Designing a nanobody against a MraZ domain-containing protein

The target is a MraZ domain-containing protein from Phycisphaerae, and the sequence used here may represent just one of its domains. Its binding site consists of a short strand and the loop that follows, together with nearby helices and loops.

Target sequence: MKFFGEVANQPVDPKGRLTIPKQFRAGLEEESQIFLHKYQLEVLRLVPFSTLKKEAKKYKKRAKARHLAREEFFRTFTPVTLDSQGRLLIPGVLRESYVSGDKVFVSGLGDYIKLYFNTSVEEIPDGKEHLDQIDSSA

The binder is a nanobody (VHH) of 118 residues, numbered sequentially along the chain rather than by an antibody convention.

Starting sequence: QVKLEESGGGLVQAGGSLRLSCAASGRTFDIIEMGWFRQTPGKERELVAAIYWIDGDTHYADSVKGRFTISRDNAKSTVYLQMNSLKPEDTAVYYCAALLYSSPRIYWGPGTQVTVSS

This is the structural model for those sequences.
Amino acid sequence: MKFFGEVANQPVDPKGRLTIPKQFRAGLEEESQIFLHKYQLEVLRLVPFSTLKKEAKKYKKRAKARHLAREEFFRTFTPVTLDSQGRLLIPGVLRESYVSGDKVFVSGLGDYIKLYFNTSVEEIPDGKEHLDQIDSSA
Amino acid sequence: QVKLEESGGGLVQAGGSLRLSCAASGRTFDIIEMGWFRQTPGKERELVAAIYWIDGDTHYADSVKGRFTISRDNAKSTVYLQMNSLKPEDTAVYYCAALLYSSPRIYWGPGTQVTVSS
């Protein structure tokens, strides 16, 4: 597990680039690929390839049991790159759907990162939701 | 694509209850999650409640926990928001939203007004 902690008010620049908090960059740079994931209505995940492989294995079992197409899972992921300044570009259509302001709340959840949109920074759960998810993941 | 239509908004006294409905039509088999946002003038939309379509897992904004309940009827492709113990602060336009597997867009309903008088 590589990603811990929360950072409020991360800026999205005029070109649509999100600055990734420094504490998360090394863990992302270790990976051959990283992905934005359509996770929830207000949340994109930032998912390293090692985590995607584990989740694809679990989804494959679940999809077979529920007769879901494998394509549906993979369509929810978009490959992205981290630039030399620690920024990533949120692709245009995802930006249009998720980005309503110029700030993002960033939360590390061990194996991946959550990017929260469309919430007041004063209304984002202060740590209760993260603690509950960490406990559930254990 | 999906089309979303909300109903059940209106005027209610503080302490009262309302139930919102949102019916989805179109590619409803493609839904990942549906939920409710609310917006007051001059502010950004905020999440109120959402439900995962595949397993029924729910989540809520802290300001509504214990008072609001989201539920679904998969056969009708409909989500409900039961709003109890309403406060004047809950006054807003409530929007239904849907996230789909095969579309990068979030789909929005036209919104329904909820007004809570003191």
């Amino acid at each position: 597990m590589k990603f811990f902690g929360e950072v409020a008010n991360q800026p999205v620049d005029p070109k649509g680039r999100l600055t990734i908090p420094k504490q998360f960059r090394a863990g992302l740079e270790e990976e051959s690929q990283i992905f934005l994931h359509k996770y929830q209505l207000e949340v994109l995940r930032l998912v390293p390839f090692s985590t995607l492989k584990k989740e694809a294995k679990k989804y494959k079992k679940r999809a077979k049991a529920r007769h879901l197409a494998r394509e549906e899972f993979f369509r929810t992921f978009t490959p992205v790159t981290l630039d030399s300044q620690g920024r990533l570009l949120i692709p245009g259509v995802l930006r249009e759907s998720y980005v309503s302001g110029d700030k993002v709340f960033v939360s590390g959840l061990g194996d991946y990162i959550k990017l929260y949109f469309n919430t007041s920074v004063e209304e984002i759960p202060d740590g209760k939701e993260h603690l509950d998810q960490i406990d559930s993941s254990a | 694509q999906v089309k979303l239509e909300e109903s059940g908004g209106g005027l209610v006294q503080a302490g009262g209850s309302l139930r919102l409905s949102c019916a989805a039509s179109g590619r409803t088999f493609d839904i990942i999650e549906m939920g409710w946002f609310r917006q007051t003038p001059g502010k950004e939309r905020e999440l109120v409640a959402a439900i995962y379509w595949i397993d029924g897992d729910t989540h809520y904004a802290d300001s509504v926990k214990g008072r609001f309940t989201i539920s679904r009827d998969n056969a009708k492709s409909t989500v409900y928001l039961q709003m109890n113990s309403l406060k004047p602060e809950d006054t807003a336009v409530y929007y239904c939203a849907a996230l789909l597997y095969s579309s990068p867009r979030i789909y929005w309903g036209p919104g329904t007004q909820v007004t809570v008088s003191s």

All structures and binding effects described here are model predictions, and experiments might show something different.

In the starting complex, the binder's CDR3 loop makes backbone hydrogen bonds to target Lys38 and Ser97 and rests against target Leu41, Glu72, Thr76 and Val93. CDR1, CDR2 and the framework meet the target stretch from Tyr39 to Glu42. Each mutant is compared with the parent sequence, meaning the best design up to that point. Replacements always refer to the binder.

1. Y52E/L100N/Y101L is predicted to impair binding. In the parent, CDR2 residue Tyr52 hydrogen-bonds to the backbone of target Tyr39 and touches Gln40. In CDR3, Leu100 and Tyr101 bond through their backbones to target Lys38, and Tyr101 also lies against target Glu72 and Thr76. The mutant cannot be placed reliably on the target. Removing the aromatic rings may cost useful contact, but the three replacements cannot be judged separately. The parent is kept.

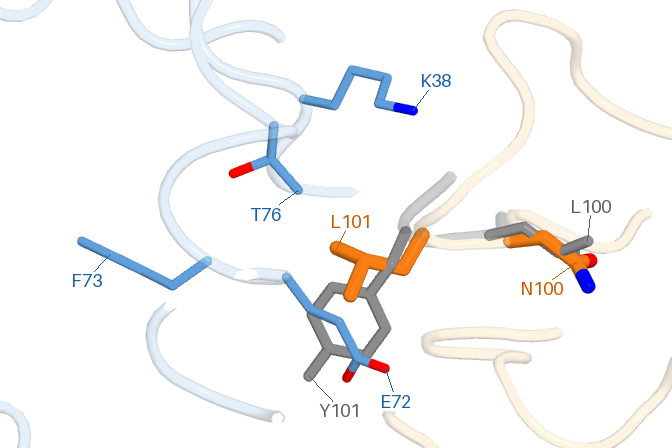
Y101L and L100N near target Lys38, Glu72, Phe73 and Thr76, with old side chains in gray, new ones in orange and target residues in blue. Throughout, dashed lines are the polar contacts of just the one model drawn; the text counts only contacts that most of the models share.

2. With H59N, the modelled interface deteriorates. His59 of CDR2 rests against target Gln40, whereas the asparagine mutant has no dependable binding arrangement. Asparagine can still form hydrogen bonds, but it is smaller and may not supply the reach or flat surface of the imidazole ring. Histidine stays.

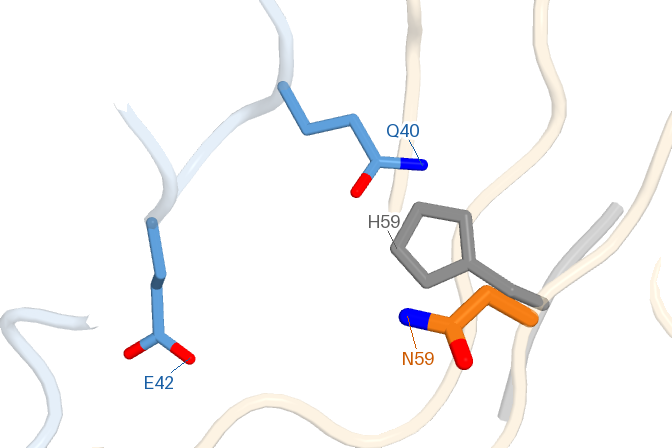
H59N beside target Gln40 and Glu42.

3. The I31L mutant is expected to be a stronger binder. Neither isoleucine nor leucine at this CDR1 position touches the target consistently. Elsewhere, framework Phe37 gains contact with target Asn118 and framework Glu46 hydrogen-bonds to target Ser120, while binder Ile54 loses its backbone bond to target Arg66. The benefit appears indirect, perhaps arising from a change in how the loop settles. This mutant becomes the parent sequence.

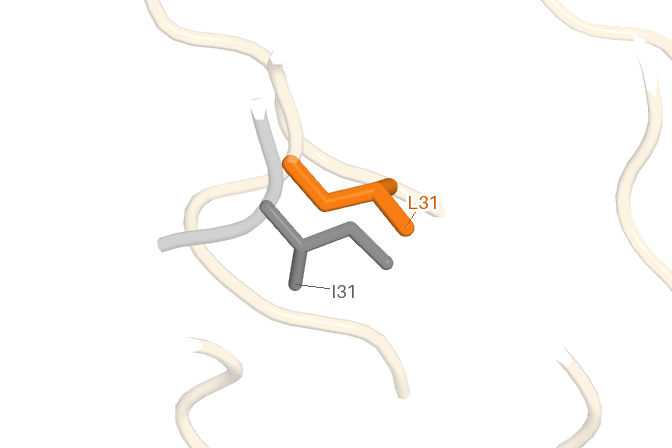
I31L, with no target residue near enough to be drawn.

4. I106T is predicted to impair binding. Ile106 in CDR3 nestles against target Leu41, Ser97 and Tyr98, and its backbone hydrogen-bonds to Ser97. Threonine keeps the branched shape but is smaller and more polar, and the mutant finds no convincing position on the target. In this parent, the nonpolar contact may help hold the loop in place. Isoleucine is retained.

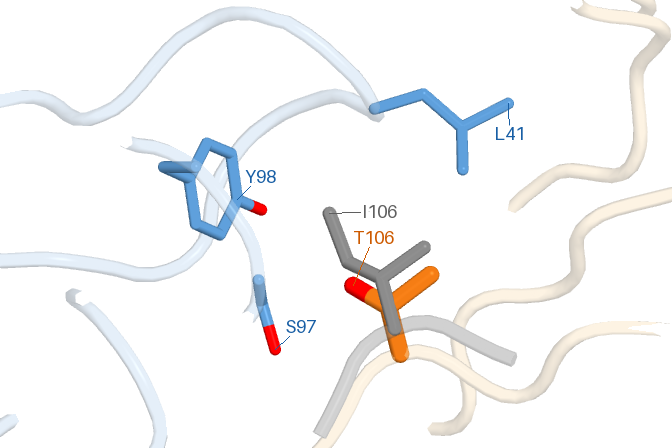
I106T beside target Leu41, Ser97 and Tyr98.

5. The modelled interface deteriorates sharply with Y101E/S103N/I106L. All three original CDR3 residues make backbone hydrogen bonds, Tyr101 and Ser103 to target Lys38 and Ile106 to target Ser97. No reliable complex emerges for the mutant. Glu101 would bring a negative charge toward target Glu72, a plausible source of repulsion, although either of the other replacements could also disturb the loop. None is adopted.

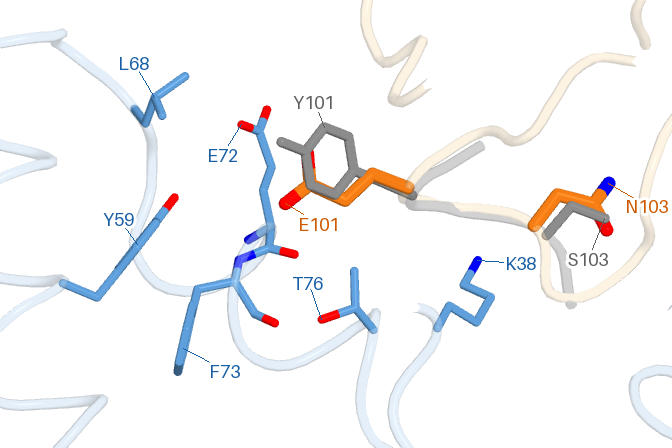
Y101E and S103N with target residues including Lys38, Leu68, Glu72 and Thr76.

6. I32Q is predicted to improve binding. Ile32 of CDR1 only grazes target Tyr39 and Thr76, whereas Gln32 hydrogen-bonds to the backbone of target Lys38 and Tyr39. Exposed backbone groups on a strand need polar partners, which a flexible amide can provide and a hydrocarbon cannot. This probably outweighs the accompanying loss of contact between binder Tyr101 and target Thr76. Gln32 is carried forward.

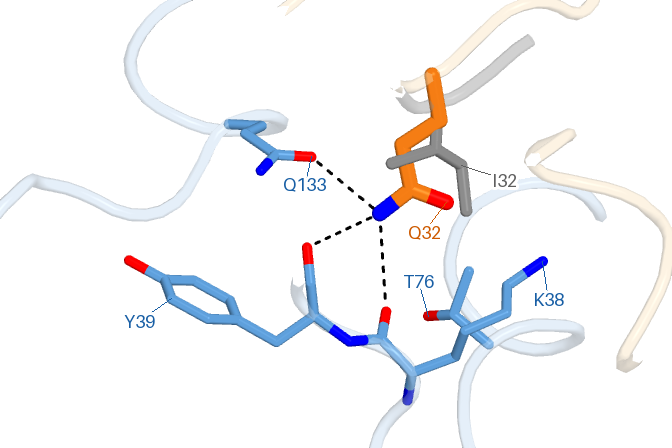
I32Q near target Lys38, Tyr39, Thr76 and Gln133.

7. The modelled interface improves with Y52S. In the current parent, Tyr52 leans against target His130; the much smaller serine has no lasting contact with the target. Framework Ser63 gains a hydrogen bond to target Glu123, although framework Glu46 also approaches that like-charged residue. Removing the ring may let the binder seat itself a little differently, and the ring is evidently dispensable in this background. Ser52 joins the parent sequence.

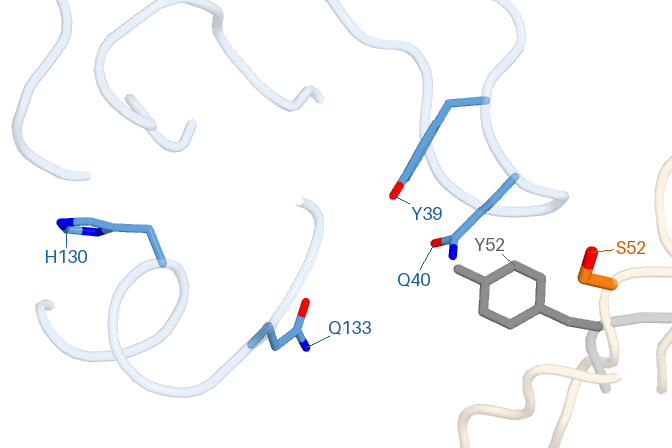
Y52S with target Tyr39, Gln40, His130 and Gln133.

8. A50F/D55E/P104I is expected to be a much weaker binder. In CDR2, Ala50 just reaches target Leu41 and Asp55 makes no regular contact, while Pro104 of CDR3 sits against target Val93 and Leu94. The mutant's placement is too uncertain to read new contacts. Phenylalanine might crowd Leu41, and losing proline might loosen CDR3, but neither effect is isolated. The parent stands.

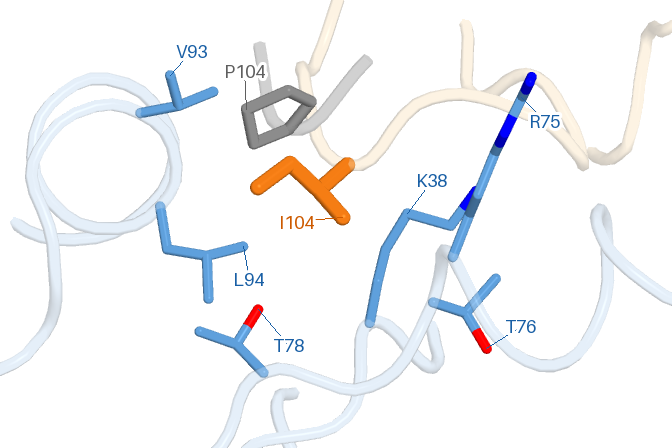
P104I among target residues including Arg75, Thr76, Val93 and Leu94.

9. I106T, now made in the parent carrying Leu31, Gln32 and Ser52, is predicted to impair binding severely. The binder shifts, and position 106 exchanges target Leu41, Ser97 and Tyr98 for contact with Phe4 and hydrogen bonds to Gly5 and Glu6. Some close approaches between acidic residues disappear, yet this does not compensate. The shift suggests that this parent also relies on Ile106 to hold its position, and isoleucine remains.

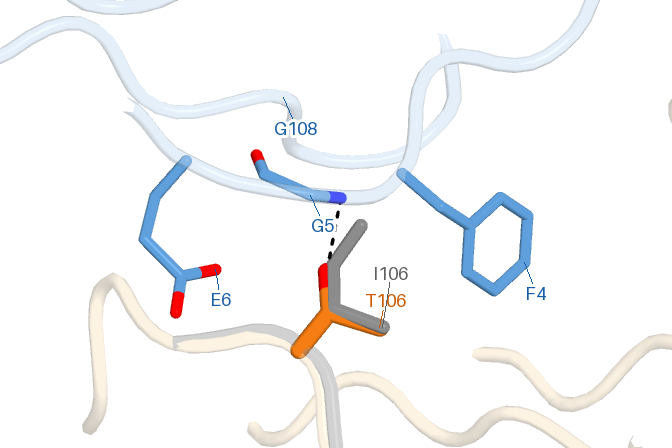
I106T near target Phe4, Gly5, Glu6 and Gly108, with the parent superimposed on the mutant's pose.

10. I54Y leaves predicted binding essentially unchanged. Ile54 of CDR2 lies against target Arg66, but the larger tyrosine only brushes it, and binder Ser63 loses its hydrogen bond to target Glu123. An aromatic ring can pair well with arginine, yet no close pairing forms here. The replacement is not kept.

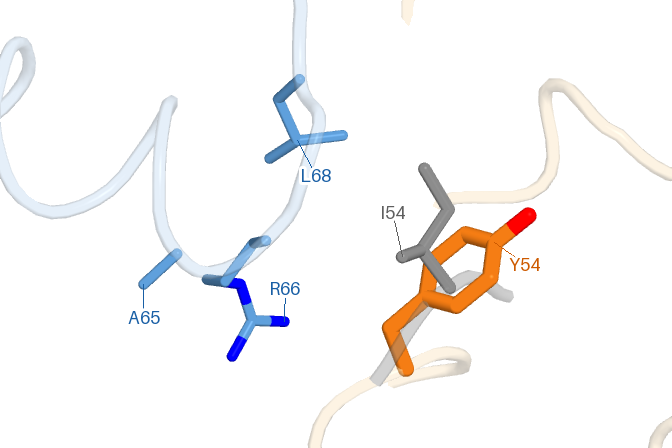
I54Y beside target Ala65, Arg66 and Leu68.

11. The D55T/L100F/Y101R mutant is expected to bind about as well as the parent. Position 55 stays clear of the target, and Phe100 and Arg101 preserve the backbone hydrogen bonds to target Lys38, as is possible when a bond does not involve the side chain. Binder Asp30 and Glu46 move away from target Glu72 and Glu123, respectively, but binder Glu44 approaches target Asp102, and the bond from binder Ser63 to Glu123 is lost. These effects may cancel. The parent is unchanged.

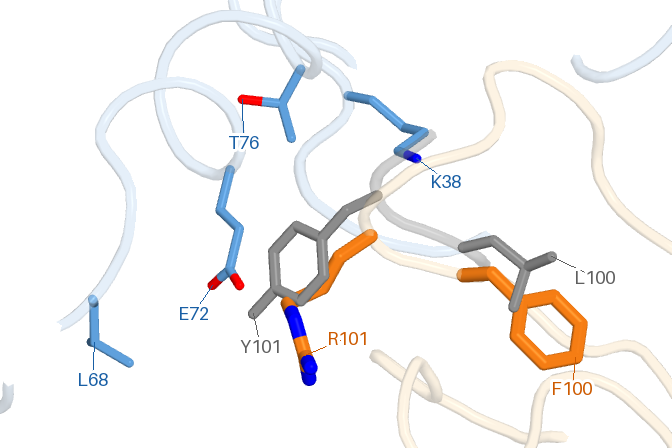
Y101R and L100F near target Lys38, Leu68, Glu72 and Thr76.

12. Q32Y makes the modelled interface deteriorate greatly. The replacement removes the amide that bonds to the backbone of target Lys38 and Tyr39, and no trustworthy complex results. Tyrosine has a hydroxyl group, but its bulky, rigid ring probably cannot present it in the same place. Together with mutant 6, this points to a need for a slender polar side chain. Gln32 stays.

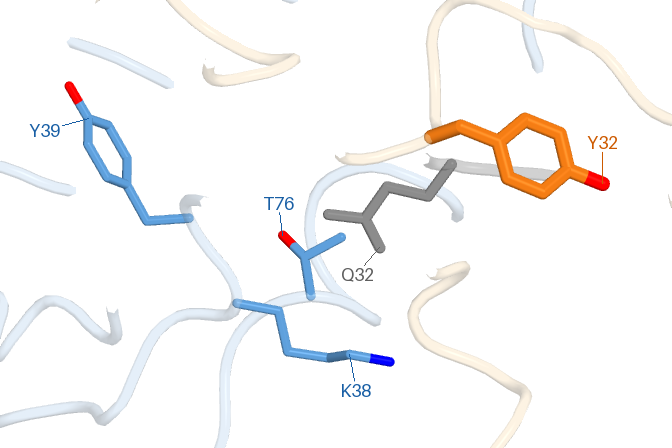
Q32Y beside target Lys38, Tyr39 and Thr76.

13. F29D/S52N/I106T is predicted to improve binding. Position 29 in CDR1 and position 52 in CDR2 make no persistent target contact before or after replacement. Thr106 keeps the backbone bond to target Ser97 but gives up the snug fit against Leu41, Ser97 and Tyr98, and binder Gln32 loses its bond to target Tyr39. These contacts do not explain the gain. Since I106T alone is unfavorable in the same parent, one or both accompanying replacements appear to change what position 106 tolerates. All three enter the parent sequence.

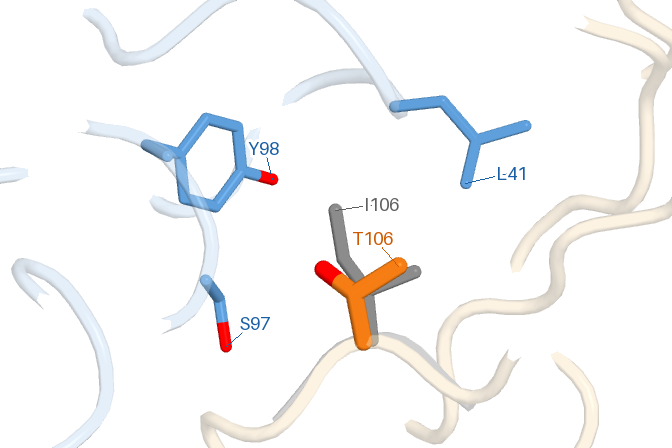
I106T with target Leu41, Ser97 and Tyr98.

14. With S103A, the modelled interface is neither better nor worse. Alanine maintains this CDR3 position's backbone hydrogen bond to target Lys38, so the serine hydroxyl seems unnecessary. Binder His59 loses a hydrogen bond to target Gln40 and binder Pro104 loses contact with target Leu94, with little net effect. Serine is retained.

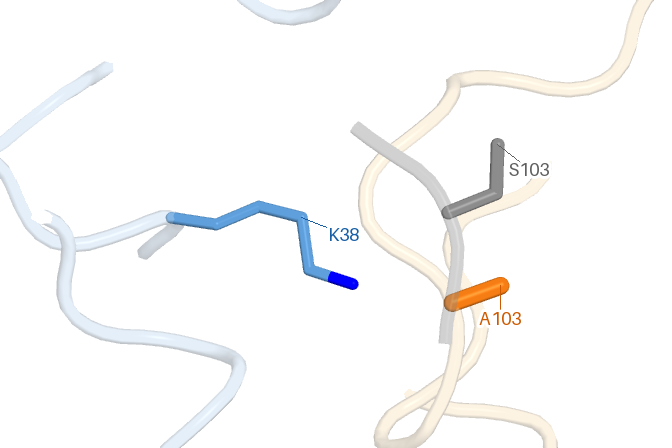
S103A next to target Lys38.

15. D57S has no appreciable effect on predicted binding. Neither side chain at this CDR2 position engages the target consistently. Binder Gln32 regains its bond to target Tyr39, and framework Glu44 meets target Ser100 and Gly101. Against this, binder His59 loses its bond to target Gln40 and binder Pro104 parts from target Leu94. The charge at position 57 seems to matter little, and the parent is kept.

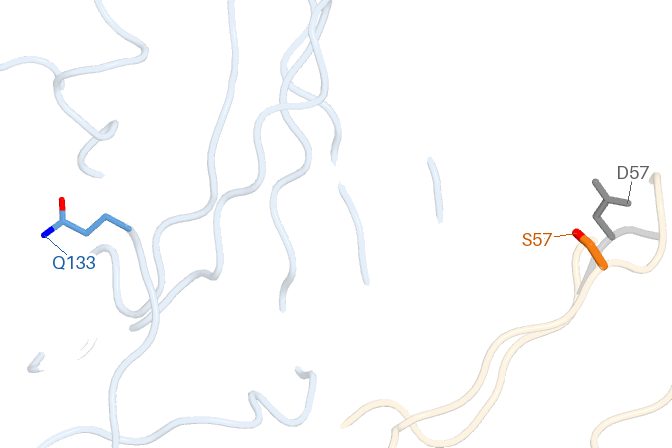
D57S near target Gln133.

16. T106V is expected to give a weaker binder. Valine has nearly the shape of threonine, with a methyl group in place of the hydroxyl. It keeps the backbone bond to target Ser97 and adds close contact with Ser97 and Tyr98, while binder Tyr101 loses contact with target Thr76. That loss may contribute, though mutant 6 tolerates it, so the cause is uncertain. More nonpolar contact at position 106 does not guarantee a gain, and threonine stays.

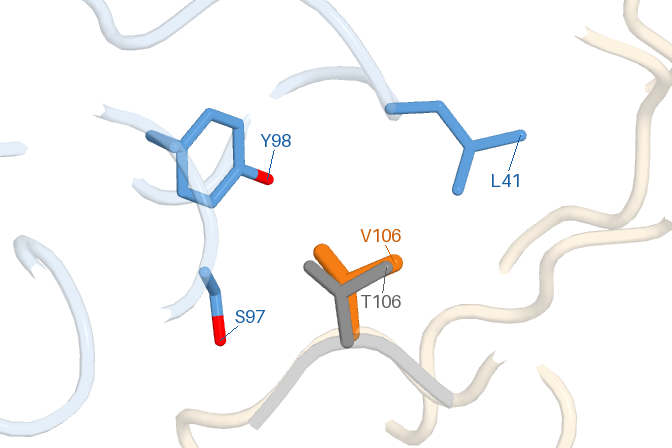
T106V beside target Leu41, Ser97 and Tyr98.

17. L99F is predicted to impair binding greatly. Leu99 of CDR3 fits against target Lys38, Gln40 and Leu41 at the center of the site, and the phenylalanine mutant cannot be positioned with confidence. Both residues are hydrophobic, so size and shape are the likely problem: a broad, rigid ring may not fit the space that leucine fills. Leu99 is kept.

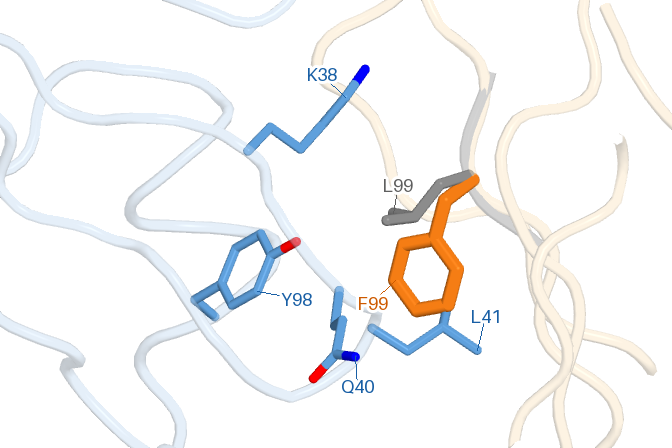
L99F near target Lys38, Gln40, Leu41 and Tyr98, with the mutant superimposed on the parent's pose.

18. The modelled interface deteriorates with Y101N. In this parent, Tyr101 lies against target Glu72 and Thr76, but the shorter asparagine makes no sustained contact. The binder shifts, separating its Asp62 from target Glu123 and its Pro104 from target Leu94, and breaking the bond from its His59 to target Gln40. Since arginine is tolerated in mutant 11, reach may matter more here than aromatic character. Tyrosine is retained.

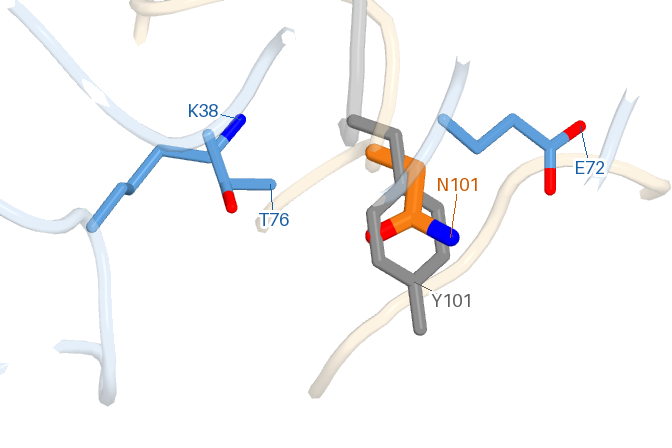
Y101N near target Lys38, Glu72 and Thr76.

The best design overall is mutant 13, which differs from the start by F29D/I31L/I32Q/Y52N/I106T. It is expected to be a much stronger binder than the starting nanobody, although its modelled interface carries only moderate confidence.

Final sequence: QVKLEESGGGLVQAGGSLRLSCAASGRTDDLQEMGWFRQTPGKERELVAAINWIDGDTHYADSVKGRFTISRDNAKSTVYLQMNSLKPEDTAVYYCAALLYSSPRTYWGPGTQVTVSS

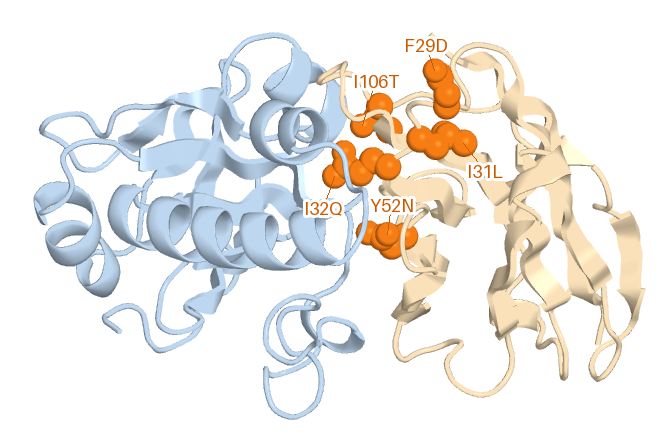
The whole final complex, with the target in pale blue, the binder in pale orange and side chains that differ from the start as orange spheres.

For this target, the predictions favor a binder that grips the stretch from Lys38 to Glu42. Target Lys38 takes hydrogen bonds from the CDR3 backbone at positions 100 and 103, where side chains have some latitude, and from a flexible amide at binder position 32. Target Leu41 is surrounded by binder Glu33, Phe37, Ala97 and Leu99, with leucine preferred to an aromatic ring at 99. Histidine at binder position 59 suits target Gln40 and Glu42.

Around this center, the models favor a long side chain such as tyrosine at binder position 101, toward target Glu72 and Thr76, and retain Pro104 against target Val93 and Leu94. Position 106 bonds through its backbone to target Ser97, but its side chain depends on context: isoleucine is preferred to threonine in the earlier parents, and threonine succeeds only alongside Asp29 and Asn52. Residues that do not touch the target also count, with leucine favored at 31 and a small polar residue at 52. The changes to avoid are aromatic bulk at 32 or 99, shortening the side chain at 59 or 101, and altering position 106 on its own.